# Tuning a nanobody against ribosomal protein bS16

The target is the bacterial small ribosomal subunit protein bS16.

Target sequence: MLKIRLSRAGRKHIPFFHIVLTEHKQSAKHGYIKVLGFYNPITKELKFDEKDAASYIANGAQYSETLVKVLERSKK

Starting nanobody, numbered sequentially rather than by an antibody scheme: QLQLVESGGGLVQAGGSLRLSCTASGSADLMGWFRQGPGKEREFVAVILIKLDVVGYVDSVKGRFTISRDNAKNTLYLQMNSLKSEDTAVYYCAASESLSRNWSYWGKGTRVTVSS

Nothing was tested in the laboratory, so all structures and effects on binding here are a model's predictions.

## CDR1 and CDR3 beside target residues 63 to 72

Problem. What happens when the binder's Asp29, in CDR1, is mutated to Tyr?

Solution. The modelled interaction gets weaker, and the starting design is kept. Asp29 lies near the target's Glu72, so removing its negative charge might be expected to relieve repulsion. With tyrosine there, however, the model cannot place the binder reliably, leaving no contacts to explain the loss.

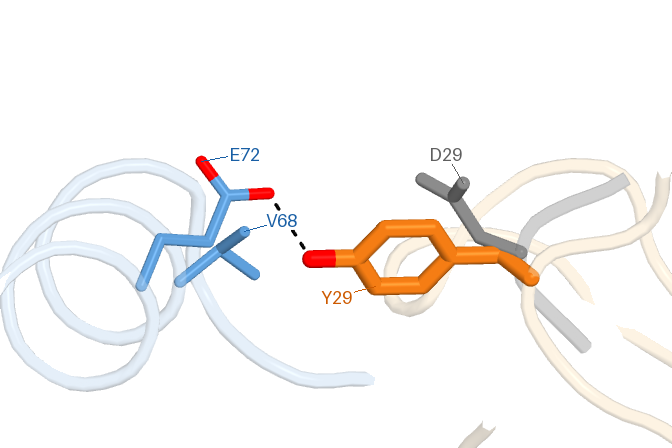
Asp29 to Tyr, with the old side chain in gray, the new one in orange and the target's Val68 and Glu72 in blue. Each close-up shows one of several predicted models, with close polar atoms joined by dashes; the text counts only contacts that most of the models share.

Problem. How does a candidate combining Asp29 to Lys with Leu99 to Trp, in CDR3, compare with the start?

Solution. It scores below the start and is dropped. Lysine could in principle attract the target's Glu72, while tryptophan needs much more room than Leu99, which rests against the target's Tyr63 and hydrogen-bonds to it backbone to backbone. No dependable binding geometry emerges, and the effects of the two mutations cannot be separated.

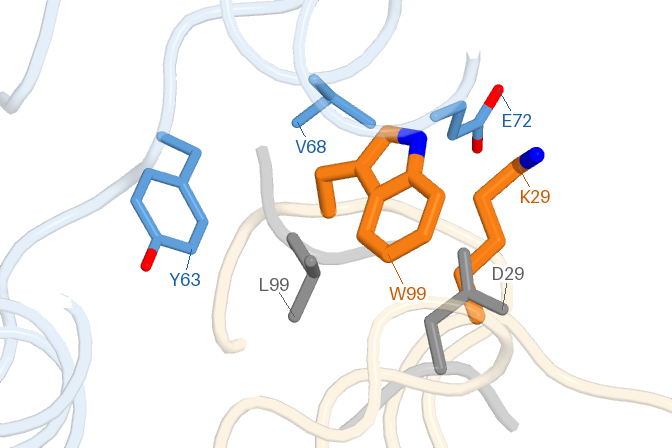
Asp29 to Lys and Leu99 to Trp, with the target's Tyr63, Val68 and Glu72.

Problem. What does Ser100 to Thr, in the binder's CDR3, do?

Solution. The modelled interaction gets much stronger, making this the best design so far. Both serine and threonine lie against the target's Glu65. Threonine keeps the hydroxyl and adds a methyl group, which may improve the fit or steady the loop. Elsewhere, the binder's Asp29 is no longer close to the target's Glu72, and its Leu49 loses contact with the target's Ala54, suggesting a small shift in how it sits.

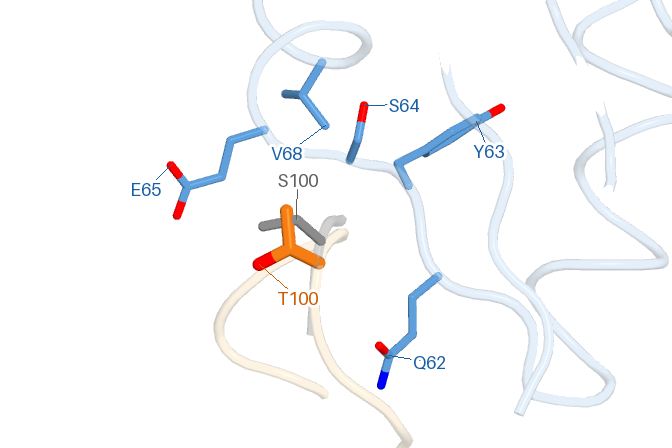
Ser100 to Thr, with the target's Gln62, Tyr63, Ser64, Glu65 and Val68.

Problem. With Thr100 carried forward, how does Leu99 to Ile fare?

Solution. This candidate scores far below the best design so far. Like leucine, isoleucine touches the target's Tyr63 and Val68, but the backbone hydrogen bond with Tyr63 disappears. Branching closer to the main chain may disturb the geometry that this bond needs. The binder's Val54 and Asn102 also lose their packing against the target's Lys51 and Gln62, respectively.

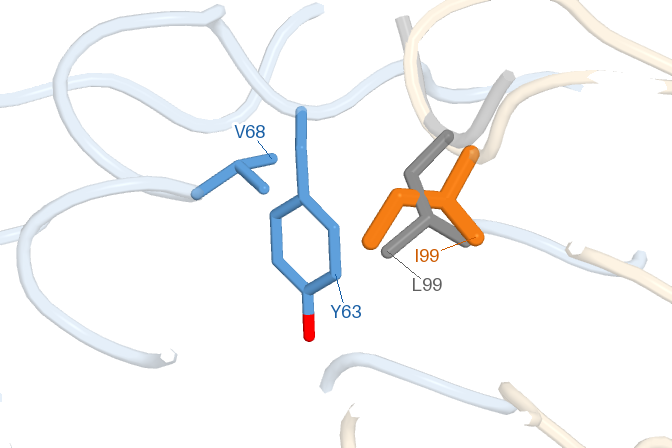
Leu99 to Ile, beside the target's Tyr63 and Val68.

Problem. What if the mutation is Leu99 to Met?

Solution. The modelled interaction again gets much weaker, so Leu99 stays. Methionine preserves both the backbone bond to the target's Tyr63 and the packing against Tyr63 and Val68, and the binder's Asn102 even gains contact with the target's Gly60. The contacts do not explain this result. Leucine's exact shape may matter, since keeping the hydrogen bond is not enough.

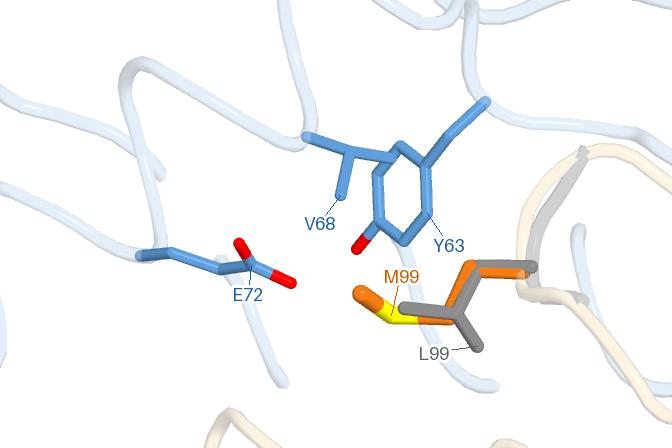
Leu99 to Met, with the target's Tyr63, Val68 and Glu72.

## Around the target's Ala58 and Gln62

Problem. Further along CDR3, what is the effect of Asn102 to His?

Solution. The candidate scores below the best design so far. Asn102 lies against the target's Gln62 and hydrogen-bonds to it. Histidine instead touches the target's Gly60 and bonds to its backbone. The larger ring thus finds another partner in the same loop, but apparently suits this site less well.

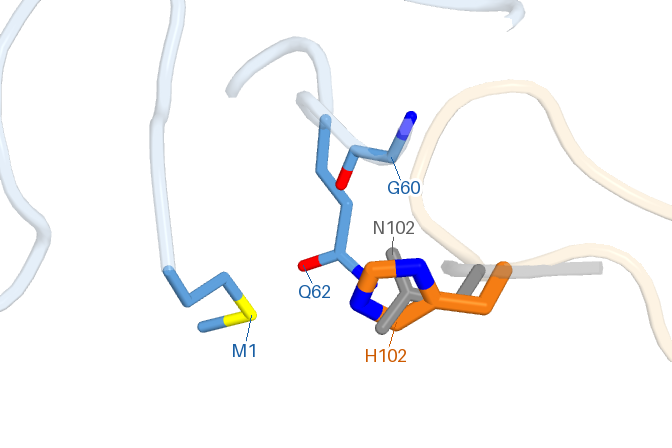
Asn102 to His, with the target's Met1, Gly60 and Gln62.

Problem. The binder's Val47 sits in the framework just before CDR2. What follows from Val47 to Ser?

Solution. The modelled interaction becomes far weaker. Valine covers Ala54 and Ala58, which lie a turn apart on a target helix, whereas the serine candidate has no trustworthy placement. A small polar side chain is probably a poor match for this nonpolar patch.

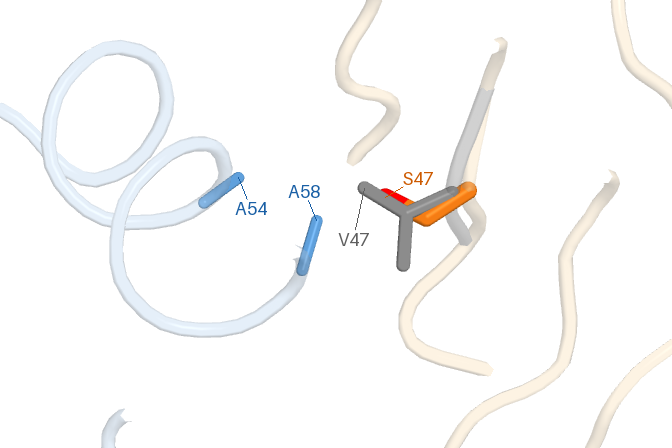
Val47 to Ser, with the variant laid onto the earlier design's pose beside the target's Ala54 and Ala58.

Problem. Back in CDR3, how does Arg101 to Val compare?

Solution. It scores far below the best design so far. Arginine only grazes the target's Gln62, yet with valine the model finds no convincing complex. So slight a contact cannot account for the loss, which may instead reflect how the loop behaves with a nonpolar residue here.

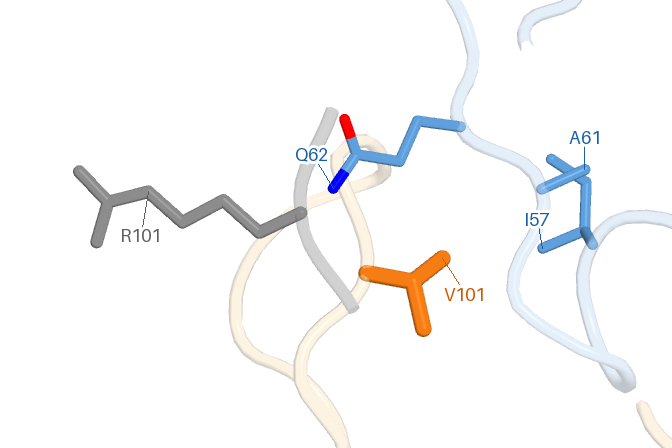
Arg101 to Val, with the target's Ile57, Ala61 and Gln62.

## CDR2 and CDR3 across the target's helices and loop

Problem. What results from pairing Leu52 to Asn, in CDR2, with Thr100 to Val?

Solution. The modelled interaction gets much weaker, and neither mutation is kept. Leu52 nestles against the target's Leu71 and Glu72, and Thr100 against its Glu65. Asparagine makes a hydrophobic side chain polar, while valine replaces threonine's hydroxyl with a methyl. Either could be costly, but they change together and the resulting geometry is uncertain.

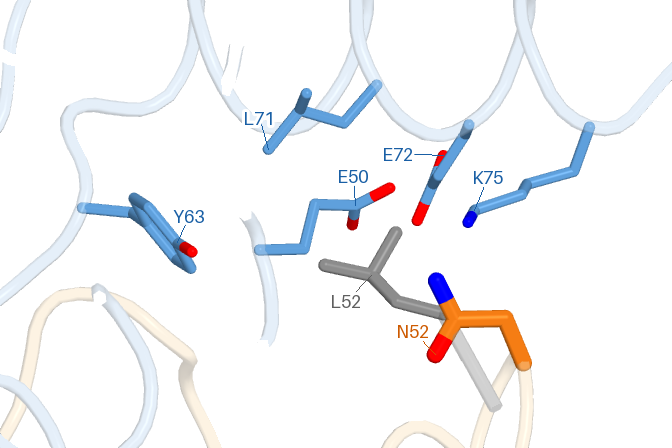
Leu52 to Asn, with the variant laid onto the earlier design's pose among the target's Glu50, Tyr63, Leu71, Glu72 and Lys75.

Problem. What results from pairing Arg101 to Ser with Asn102 to Ser?

Solution. The modelled interaction gets stronger, and both serines join Thr100 in the best design so far. Each only brushes the target's Gln62, and Asn102's hydrogen bond is gone. The new contacts appear in CDR2, where the binder's Lys51 meets the target's Val68 and Glu72, and its Leu52 meets the target's Tyr63. Smaller CDR3 side chains may let the binder settle differently, though neither mutation can be credited alone.

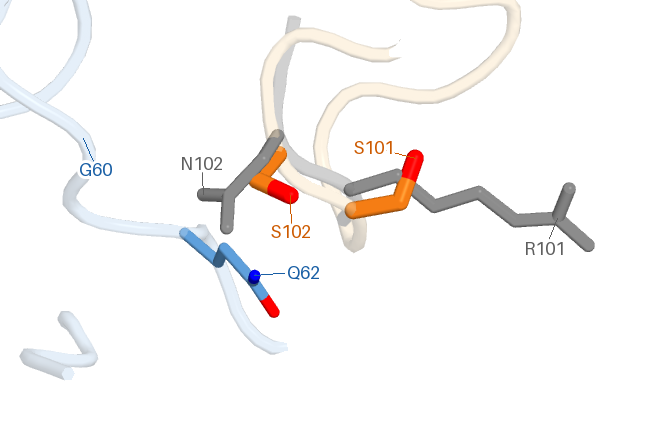
Arg101 to Ser and Asn102 to Ser, near the target's Gly60 and Gln62.

Problem. How does this design respond to Thr100 to Ala together with Trp103 to Met?

Solution. The candidate scores far below it. Thr100 contacts the target's Glu65, while Trp103 leans on the target's Ala58 and hydrogen-bonds to its backbone. Alanine offers less surface, and methionine has neither tryptophan's broad ring nor its NH donor. The binder can no longer be positioned with confidence, and either mutation or both may be responsible.

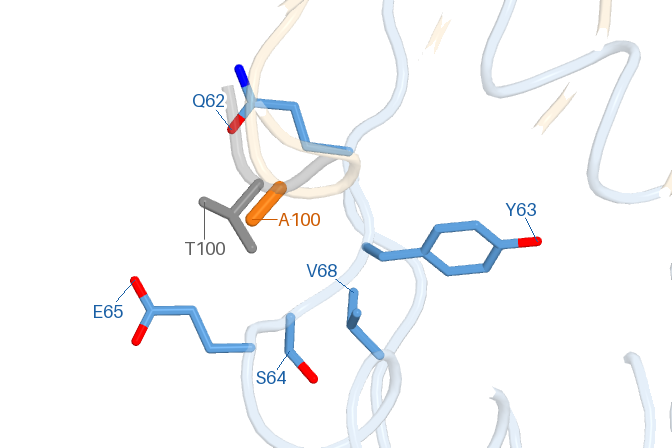
Thr100 to Ala, with the target's Gln62, Tyr63, Ser64, Glu65 and Val68.

Problem. At the end of the binder's CDR2, what does Val55 to Ile do?

Solution. It scores above the best design so far and is carried forward. Both side chains make only glancing contact with the target's Lys51. Meanwhile, the binder's Phe44 gains contact with the target's Ser55, and its Val54 loses contact with the target's Lys51. The benefit of the extra carbon is therefore probably indirect, perhaps through an adjustment of the framework against the helix.

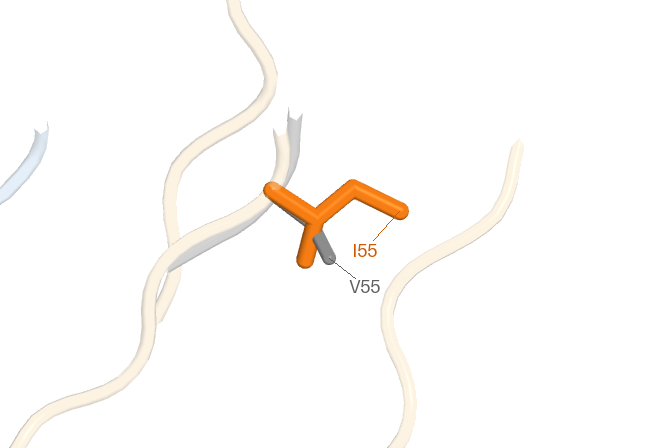
Val55 to Ile, with no target residue close enough to be drawn.

## The CDR3 edge facing the target's Gln62

Problem. With Ile55 in place, what is the effect of Ser102 to Asp?

Solution. The modelled interaction gets far weaker, so serine remains. Ser102 hardly reaches the target's Gln62, and the aspartate candidate yields no reliable arrangement to inspect. Since similarly sized asparagine is accommodated in earlier designs, the negative charge is a plausible cause: it is costly to shield from water without a suitable partner.

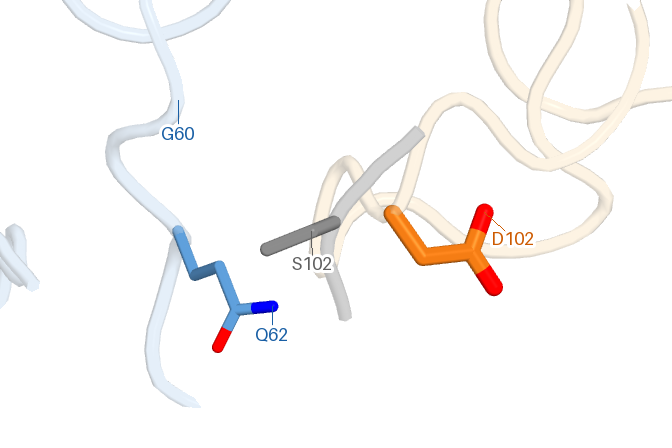
Ser102 to Asp, near the target's Gly60 and Gln62.

Problem. How does the neighboring mutation, Ser101 to Thr, fare?

Solution. The candidate scores about level with the best design so far, which keeps Ser101. Either residue just skims the target's Gln62. Threonine is branched like valine, so the loss with Val101 may owe more to polarity than to shape, although the two occur in different backgrounds.

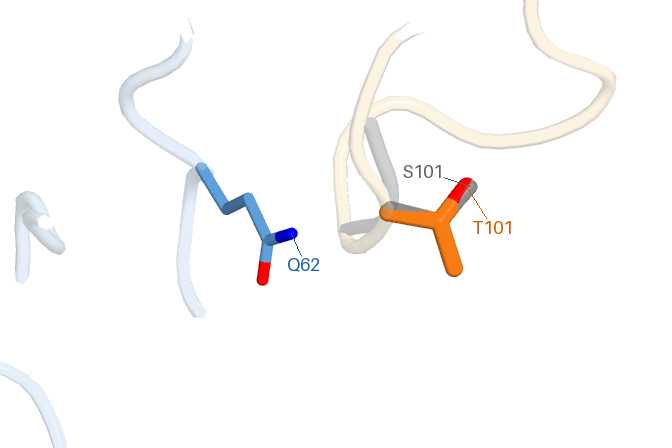
Ser101 to Thr, beside the target's Gln62.

## The target helix from Lys51 to Ala58

Problem. Just beyond the binder's CDR2, what happens with Gly56 to Tyr?

Solution. The modelled interaction gets much weaker. Glycine scarcely touches the target's Ala54, whereas tyrosine presses against both Ala54 and Ser55. However, the binder's Phe44, Val47 and Leu49 lose their contacts with the target's Ser55, Ala58 and Ile57, respectively. The binder's Lys62 also comes near the target's Lys51, another positive charge. The ring seems to act as a wedge, gaining local contact at the expense of the wider fit.

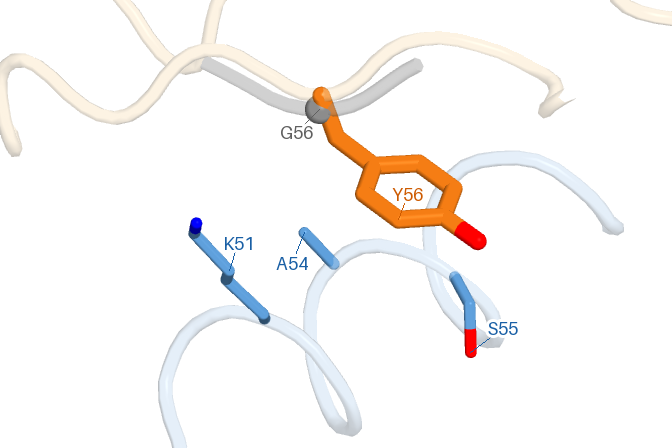
Gly56 to Tyr, with the target's Lys51, Ala54 and Ser55.

Problem. Where does a candidate with Trp103 to Asn, in CDR3, stand?

Solution. It scores below the best design so far. Tryptophan supplies packing and a hydrogen bond at the target's Ala58, while asparagine holds no consistent contact, probably because it is too short. The binder's Leu49 and Val54 pick up contacts with the target's Ala54 and Lys51, respectively, but these apparently do not compensate.

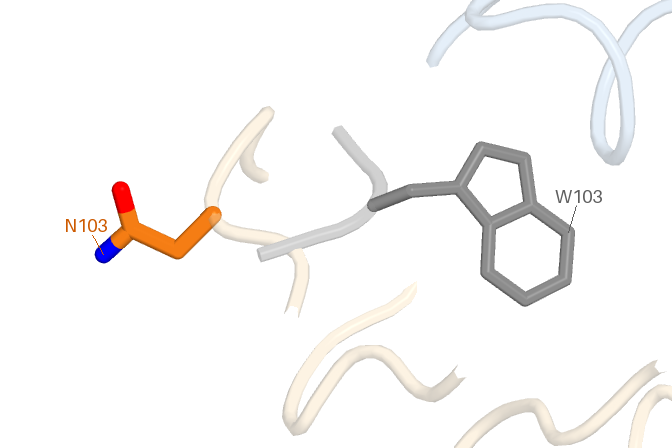
Trp103 to Asn, with the old binder laid onto the new pose and no target residue close enough to be drawn.

## The whole interface

The best design overall carries Val55 to Ile, Ser100 to Thr, Arg101 to Ser and Asn102 to Ser. Its modelled interaction is much stronger than that of the start, and its interface is predicted with confidence.

Final sequence: QLQLVESGGGLVQAGGSLRLSCTASGSADLMGWFRQGPGKEREFVAVILIKLDVIGYVDSVKGRFTISRDNAKNTLYLQMNSLKSEDTAVYYCAASESLTSSWSYWGKGTRVTVSS

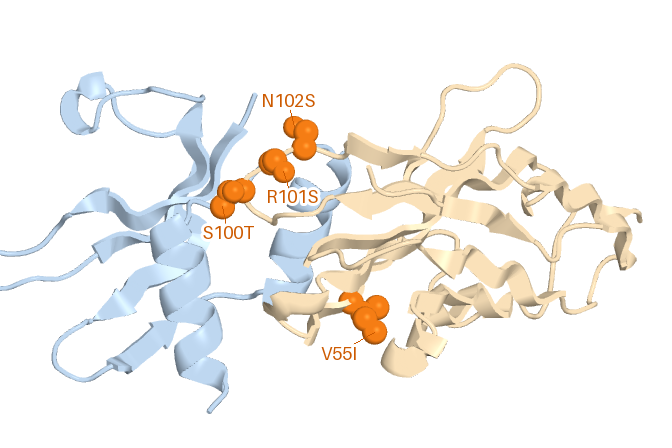
The final complex, with the target in pale blue, the binder in pale orange and the side chains that differ from the start as orange spheres.

The predictions favor a largely hydrophobic binder surface over the target helix from Glu50 to Asn59, supplied by Leu30, Phe44, Val47, Leu49, Val54 and Trp103. Nonpolar valine is preferred to serine at binder position 47, and position 103 suits a large ring that can also hydrogen-bond to the backbone of the target's Ala58. The binder's Lys51 and Leu52 cover the other helix, around the target's Glu72, though neither is mutated alone.

Along the target's Tyr63 to Val68, the model favors leucine at binder position 99, with its backbone bond to Tyr63, and threonine at 100 against Glu65. At the margins, it prefers small, neutral, polar residues at 101 and 102, taken as a pair, and isoleucine at 55. The predictions argue against tyrosine at 29, bulk at 56, histidine or a negative charge at 102, valine at 101, and even conservative replacements for Leu99.